Researcher: A phenylalanine in a loop, just past a strand, marks this site on a Bacillota Lrp/AsnC family transcriptional regulator.

The target sequence is MEAEGILTGFHASVDPIQLGYHIKAYISLEISPAQKPEVYPFLRAHPNVLECDCVTGNYSVLLKVAFPSTMELDEFIGKLQHFGKTSTMIVFSTIVQNRGVVPE

The starting 72-residue minibinder is NRRRKELLEFIYETLEFILAAILIMAREVRYELENGGGGEAEKAVKEVMRFYFQQIIQLLKQLIERIEEYLQ

Structure prediction before any mutation:
Amino acid sequence: MEAEGILTGFHASVDPIQLGYHIKAYISLEISPAQKPEVYPFLRAHPNVLECDCVTGNYSVLLKVAFPSTMELDEFIGKLQHFGKTSTMIVFSTIVQNRGVVPE
Amino acid sequence: NRRRKELLEFIYETLEFILAAILIMAREVRYELENGGGGEAEKAVKEVMRFYFQQIIQLLKQLIERIEEYLQ
Repeated sequence: MEAEGILTGFHASVDPIQLGYHIKAYISLEISPAQKPEVYPFLRAHPNVLECDCVTGNYSVLLKVAFPSTMELDEFIGKLQHFGKTSTMIVFSTIVQNRGVVPE
Repeated sequence: NRRRKELLEFIYETLEFILAAILIMAREVRYELENGGGGEAEKAVKEVMRFYFQQIIQLLKQLIERIEEYLQ
């Protein structure tokens, strides 16, 4: 039981990861001003884009995204590359999590 | 054992992040090869590979450290 429970428990522990959006990343996307009218509506409509900011530096747009799998993240990056160069930082731990205001 | 289960979950999750980094690196290398010219493309590819290998190395070090702690 314990040995099979461990193997089952190992797979069962993966199940919560599969049920959630555990793959988080920050993506920088370099775009030309001419592409903003096309790319901004795409980003606004995309459910996996949690935040999108125009930032200073060597990239125009910084995205915070979350996906349930590496395959979906990779596919999303492929779509972004239609607009320009991407650079991705994968989140492996979150030290401080954003929280809403506590209701009274 | 709760301690053993937590290690195996950490290993799986960390390997998943490493896989993501490899897949994304390959895609960005392809982008640079398709959109770069000659020597500039090669330089850009090297920079992309450095960027993702640094992330992968960091994850591997975390994995090794956690396994070593368990074995002590």

How do they meet?

Modeller: Binder helix 1 lies across the target helix bearing Thr70 and Asp74. Binder helix 2 hydrogen-bonds to the target's strand backbone at Thr88 and Ile90 and reaches that phenylalanine, Phe92. All structures and binding outcomes here are computed predictions, not measurements.

Researcher: What happens with binder substitutions Lys5 to Arg, Tyr12 to Lys and Tyr31 to Phe?

Modeller: The variant comes out far behind the start in the prediction, with no reliable placement. Of the original residues, only Tyr31 holds steady contacts, against target Gln81, Gly84 and Lys85. The contacts don't explain so large a drop.

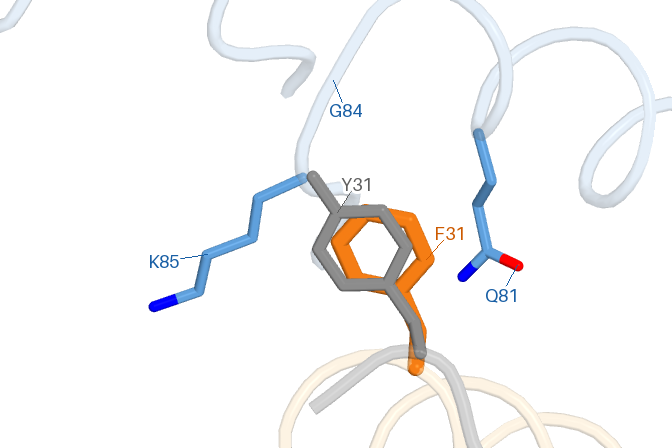
Tyr31 to Phe, with the old side chain gray, the new one orange, and target Gln81, Gly84 and Lys85 blue. Dashes in these pictures mark polar contacts in a single prediction; only those that persist from model to model count as bonds in the text.

Researcher: And Ala21 to Ile, Arg27 to Tyr and Tyr52 to His?

Modeller: That falls behind the start. Ile21 gains packing against target Ile90 and Phe92, but position 27 loses its salt bridge to target Asp74. Binder positions 52 and 55 also lose their bonds to target Thr88's backbone, which may be the greater cost.

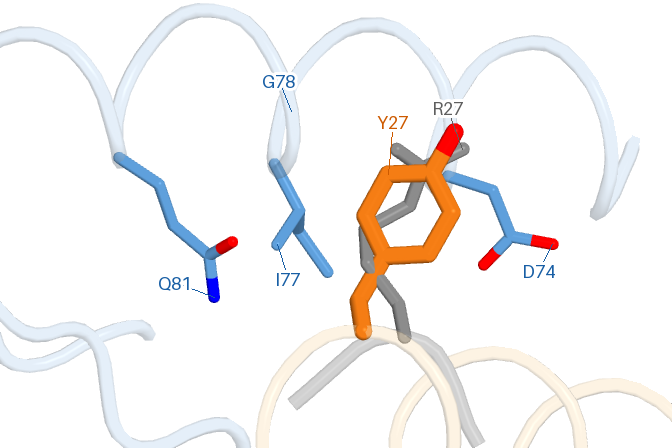
Arg27 to Tyr beside target Asp74, Ile77, Gly78 and Gln81.

Researcher: What about Arg4 to Tyr, Tyr12 to Met and Gln55 to Ile?

Modeller: Far behind, and without a dependable pose. Isoleucine's side chain cannot reproduce Gln55's hydrogen bonds to the target strand. That is a plausible cause, since the other two positions have no stable contacts to lose.

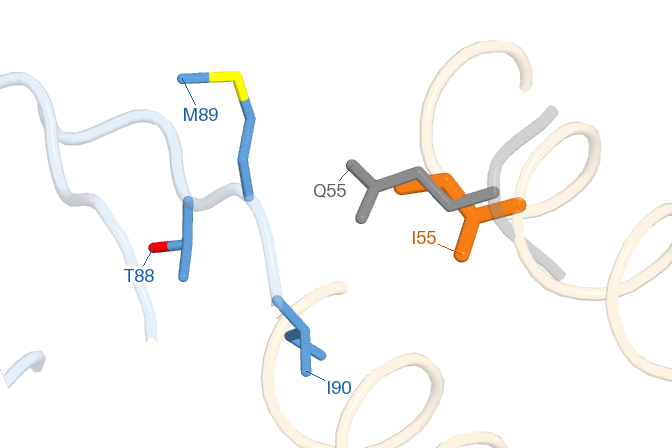
Gln55 to Ile beside target Thr88, Met89 and Ile90.

Researcher: Leu8 to Ile, Glu9 to Lys and Tyr31 to Asn?

Modeller: The prediction puts this behind the start. Positions 8 and 9 stay off the interface. The small Asn31 only grazes target Gln81, and binder Glu32 loses its salt bridge to target Lys85, suggesting that a ring supports this corner.

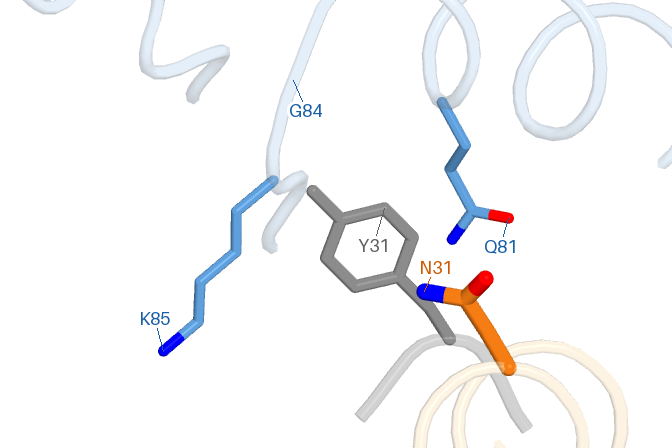
Tyr31 to Asn near target Gln81, Gly84 and Lys85.

Researcher: How does Leu8 to Ile with Tyr12 to Lys fare?

Modeller: About level, so the start remains the best design so far. Neither helix 1 position steadily touches the target, before or after.

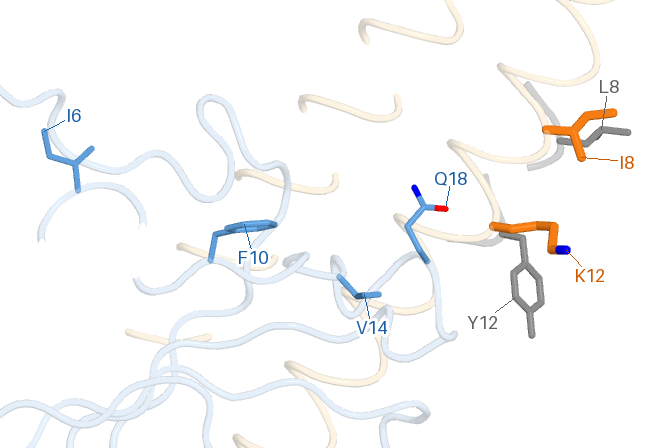
Tyr12 to Lys and Leu8 to Ile, with target Ile6, Phe10, Val14 and Gln18.

Researcher: And Glu16 to Lys, Arg27 to Asn and Tyr31 to Phe?

Modeller: This trial lands far behind, with its placement uncertain. The original Glu16 hydrogen-bonds to target His22, and Arg27 pairs with target Asp74. Reversing the charge at 16 may hurt, but its effect isn't isolated.

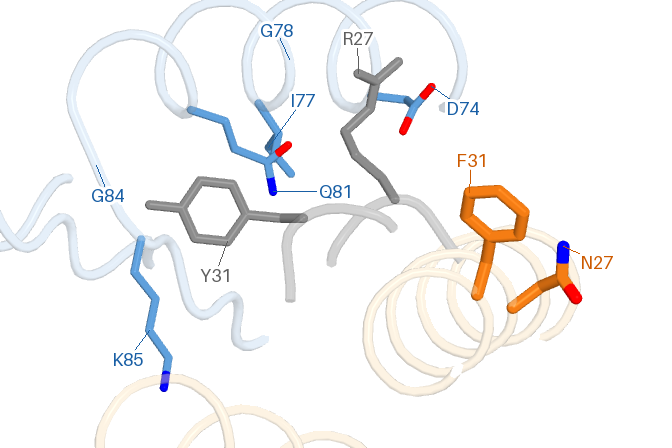
Arg27 to Asn and Tyr31 to Phe, laid onto the earlier pose near target Asp74, Gln81 and Lys85.

Researcher: What of Leu8 to Met, Glu28 to His and Phe51 to Leu?

Modeller: It comes out behind. His28 hydrogen-bonds to target Thr88 instead of Thr86, Leu51 loses the ring's packing against target Thr88 and Met89, and binder Gln55 loses its bonds to the strand. Helix 2 appears less well seated.

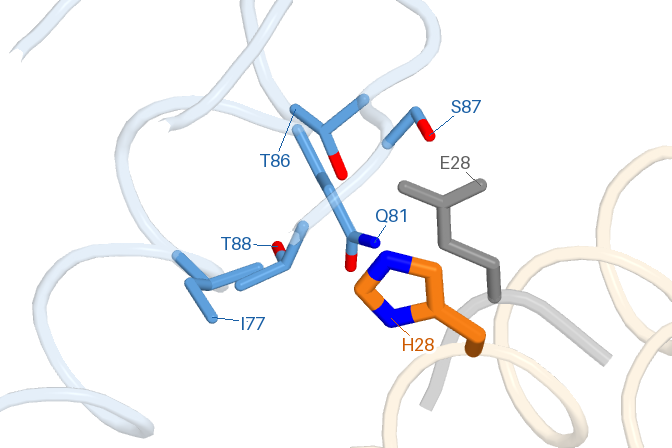
Glu28 to His beside target Thr86, Ser87 and Thr88.

Researcher: Phe17 to Leu with Tyr31 to Phe?

Modeller: The pair comes out ahead in the prediction, and both carry forward. Leu17 keeps hydrophobic contact with target Ile90 and Phe92 but leaves target Ile23. Phe31 keeps the ring's packing without the hydroxyl's bond to target Lys85's backbone. That bond seems dispensable, though the contacts don't explain the gain.

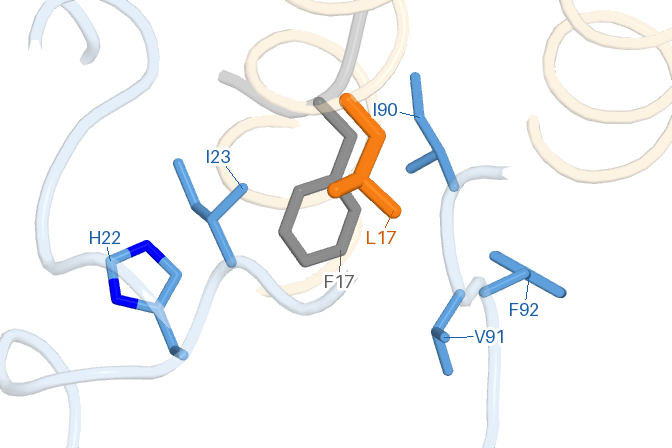
Phe17 to Leu among target Ile23, Ile90 and Phe92.

Researcher: From there, Leu8 to Asn, Tyr12 to Ser and Leu23 to His?

Modeller: Roughly tied with the best design so far, and not kept. Positions 8 and 12 remain out of steady contact. His23 merely brushes target Asp74, where leucine rested, suggesting that this packing matters little.

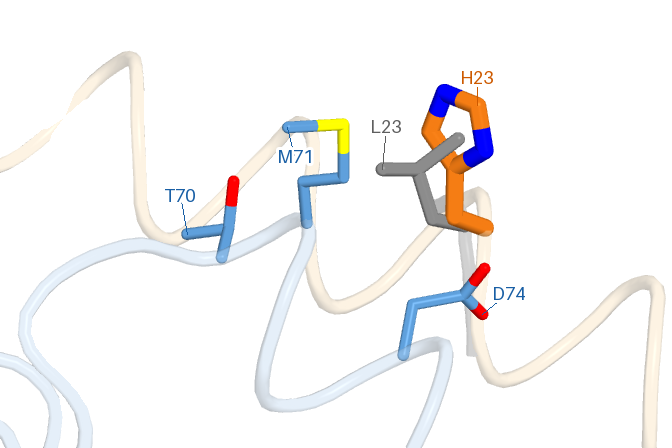
Leu23 to His near target Thr70, Met71 and Asp74.

Researcher: How about Ala20 to Leu, Phe51 to His and Gln62 to Tyr?

Modeller: This moves ahead, and all three are kept. Leu20 reaches beyond target Thr70 to the hydrophobic Leu73 and Ile90. His51 trades packing for hydrogen bonds to target Ser87 and the Thr88 backbone, while Tyr62 sets a ring against target Phe92. Any of these could help, even as binder Glu16 loses its bond to target His22.

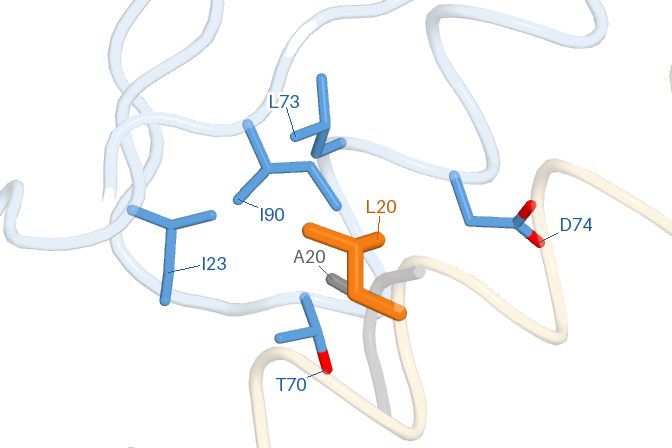
Ala20 to Leu among target Thr70, Leu73 and Ile90.

Researcher: Arg27 to Ala, Val29 to Met and Leu59 to Ile?

Modeller: Ahead in the prediction, making this the best design so far. Ala27 gives up the salt bridge to target Asp74, while its own backbone still bonds to target Gln81. Met29 has no lasting contact, and Ile59 stays against target Phe92. Binder Glu16 regains its bond to target His22, which may contribute.

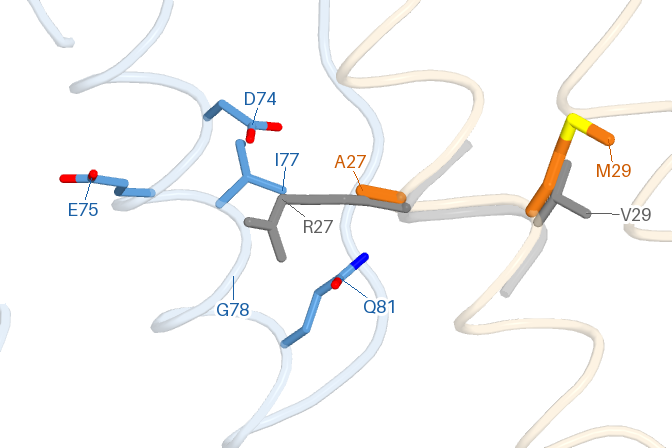
Arg27 to Ala and Val29 to Met, with target Asp74, Gly78 and Gln81.

Researcher: And Glu16 to Leu, Glu32 to Lys and Tyr52 to Ala?

Modeller: That drops far behind, with no trustworthy pose. The substitutions remove polar partners for target His22, Lys85 and the Thr88 backbone, and the new lysine may repel target Lys85. Their separate costs are unknown.

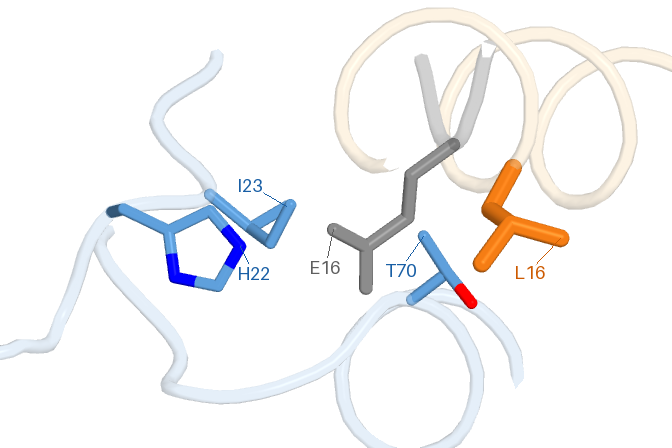
Glu16 to Leu, laid onto the earlier pose beside target His22, Ile23 and Thr70.

Researcher: What comes of Leu23 to Val, Glu28 to Asp and Gln55 to Arg?

Modeller: The prediction places it far behind, and the binder shifts. Val23 rests against target Asp74, but the shorter Asp28 bonds to target Gln81 rather than Thr86 and Thr88, and Arg55 finds no steady partner. Both helices thus lose bonds to the strand, a likely reason.

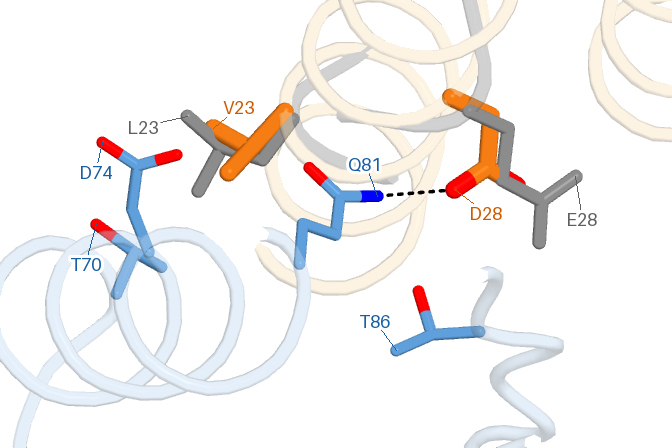
Glu28 to Asp and Leu23 to Val, with the old binder laid onto the new pose near target Asp74, Gln81 and Thr86.

Researcher: Ile24 to His, Phe31 to Glu and Glu32 to Lys?

Modeller: Far behind too, with no clear placement. Polar groups replace the nonpolar ones lying against target Thr88 and around target Gly84, and the acid paired with target Lys85 turns positive. Each could plausibly hurt.

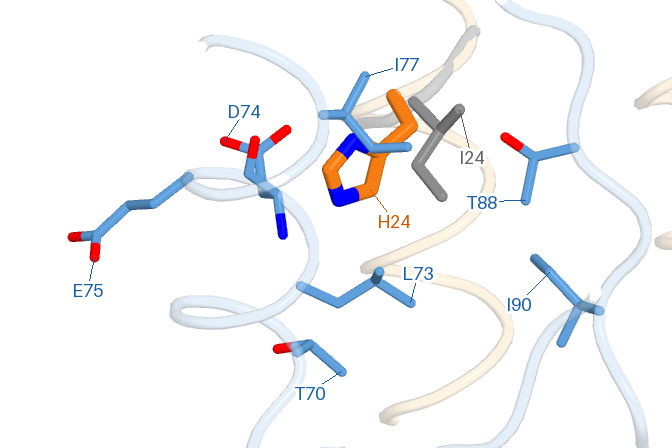
Ile24 to His, laid onto the earlier pose among target Leu73, Ile77 and Thr88.

Researcher: What about His51 to Asn with Tyr62 to Gln?

Modeller: It trails the best design so far. Asn51 skims the strand without histidine's bond to the target Thr88 backbone. Gln62 still touches target Phe92 but no longer Ser93. Either loss might account for it.

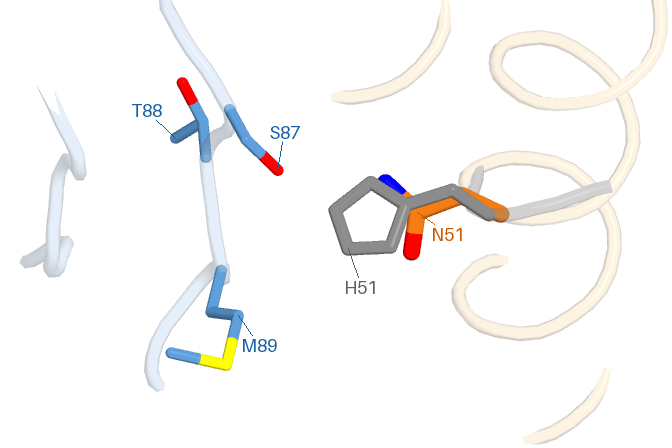
His51 to Asn beside target Ser87, Thr88 and Met89.

Researcher: And Glu16 to Asp, Ile24 to Phe and Glu28 to Asp?

Modeller: This comes out far behind. Phe24 adds packing against target Leu73, Ile77 and Ile90, but Asp16 hardly reaches target His22, and Asp28 again leaves the strand for target Gln81. Keeping the charge without the length may be insufficient, though the bulky ring could also interfere.

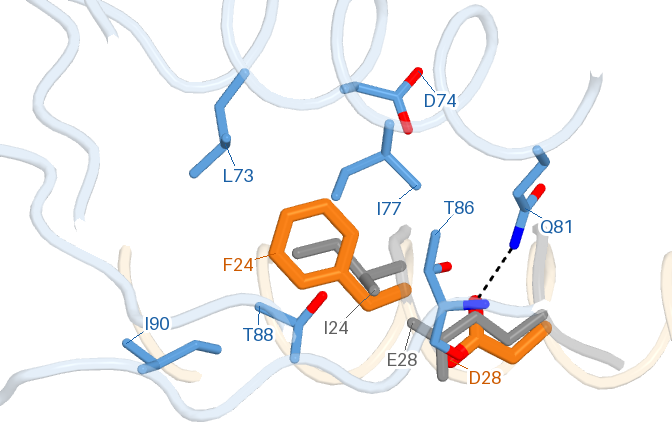
Ile24 to Phe and Glu28 to Asp among target Leu73, Ile77, Gln81 and Thr88.

Researcher: Which design is best overall?

Modeller: The one carrying Leu17, Leu20, Ala27, Met29, Phe31, His51, Ile59 and Tyr62. It comes out far ahead of the start, with a confidently predicted interface.

Its sequence is NRRRKELLEFIYETLELILLAILIMAAEMRFELENGGGGEAEKAVKEVMRHYFQQIIQILKYLIERIEEYLQ

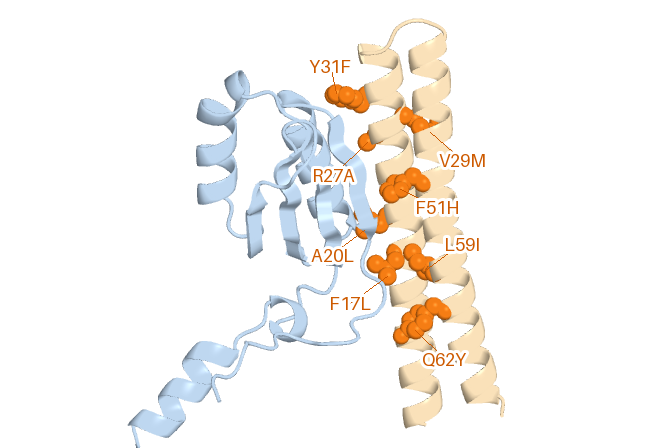
The final complex, with the target pale blue, the binder pale orange and side chains that differ from the start as orange spheres.

Researcher: So what does this target want from a binder?

Modeller: The predictions favor hydrogen bonds along the target strand, from binder Glu28, His51, Tyr52 and Gln55. Beside these they favor aliphatic side chains at binder positions 17, 20, 24 and 59, covering target Leu73, Thr88, Ile90 and Phe92, and aromatic rings at binder positions 31 and 62. Glutamates at 16 and 32 suit target His22 and Lys85, while position 27 can be small.

They disfavor designs that shorten Glu16 or Glu28, reverse the charge at 16 or 32, remove the ring at 31, or give up bonds to the strand. Because the substitutions come in groups, each of these preferences remains an inference.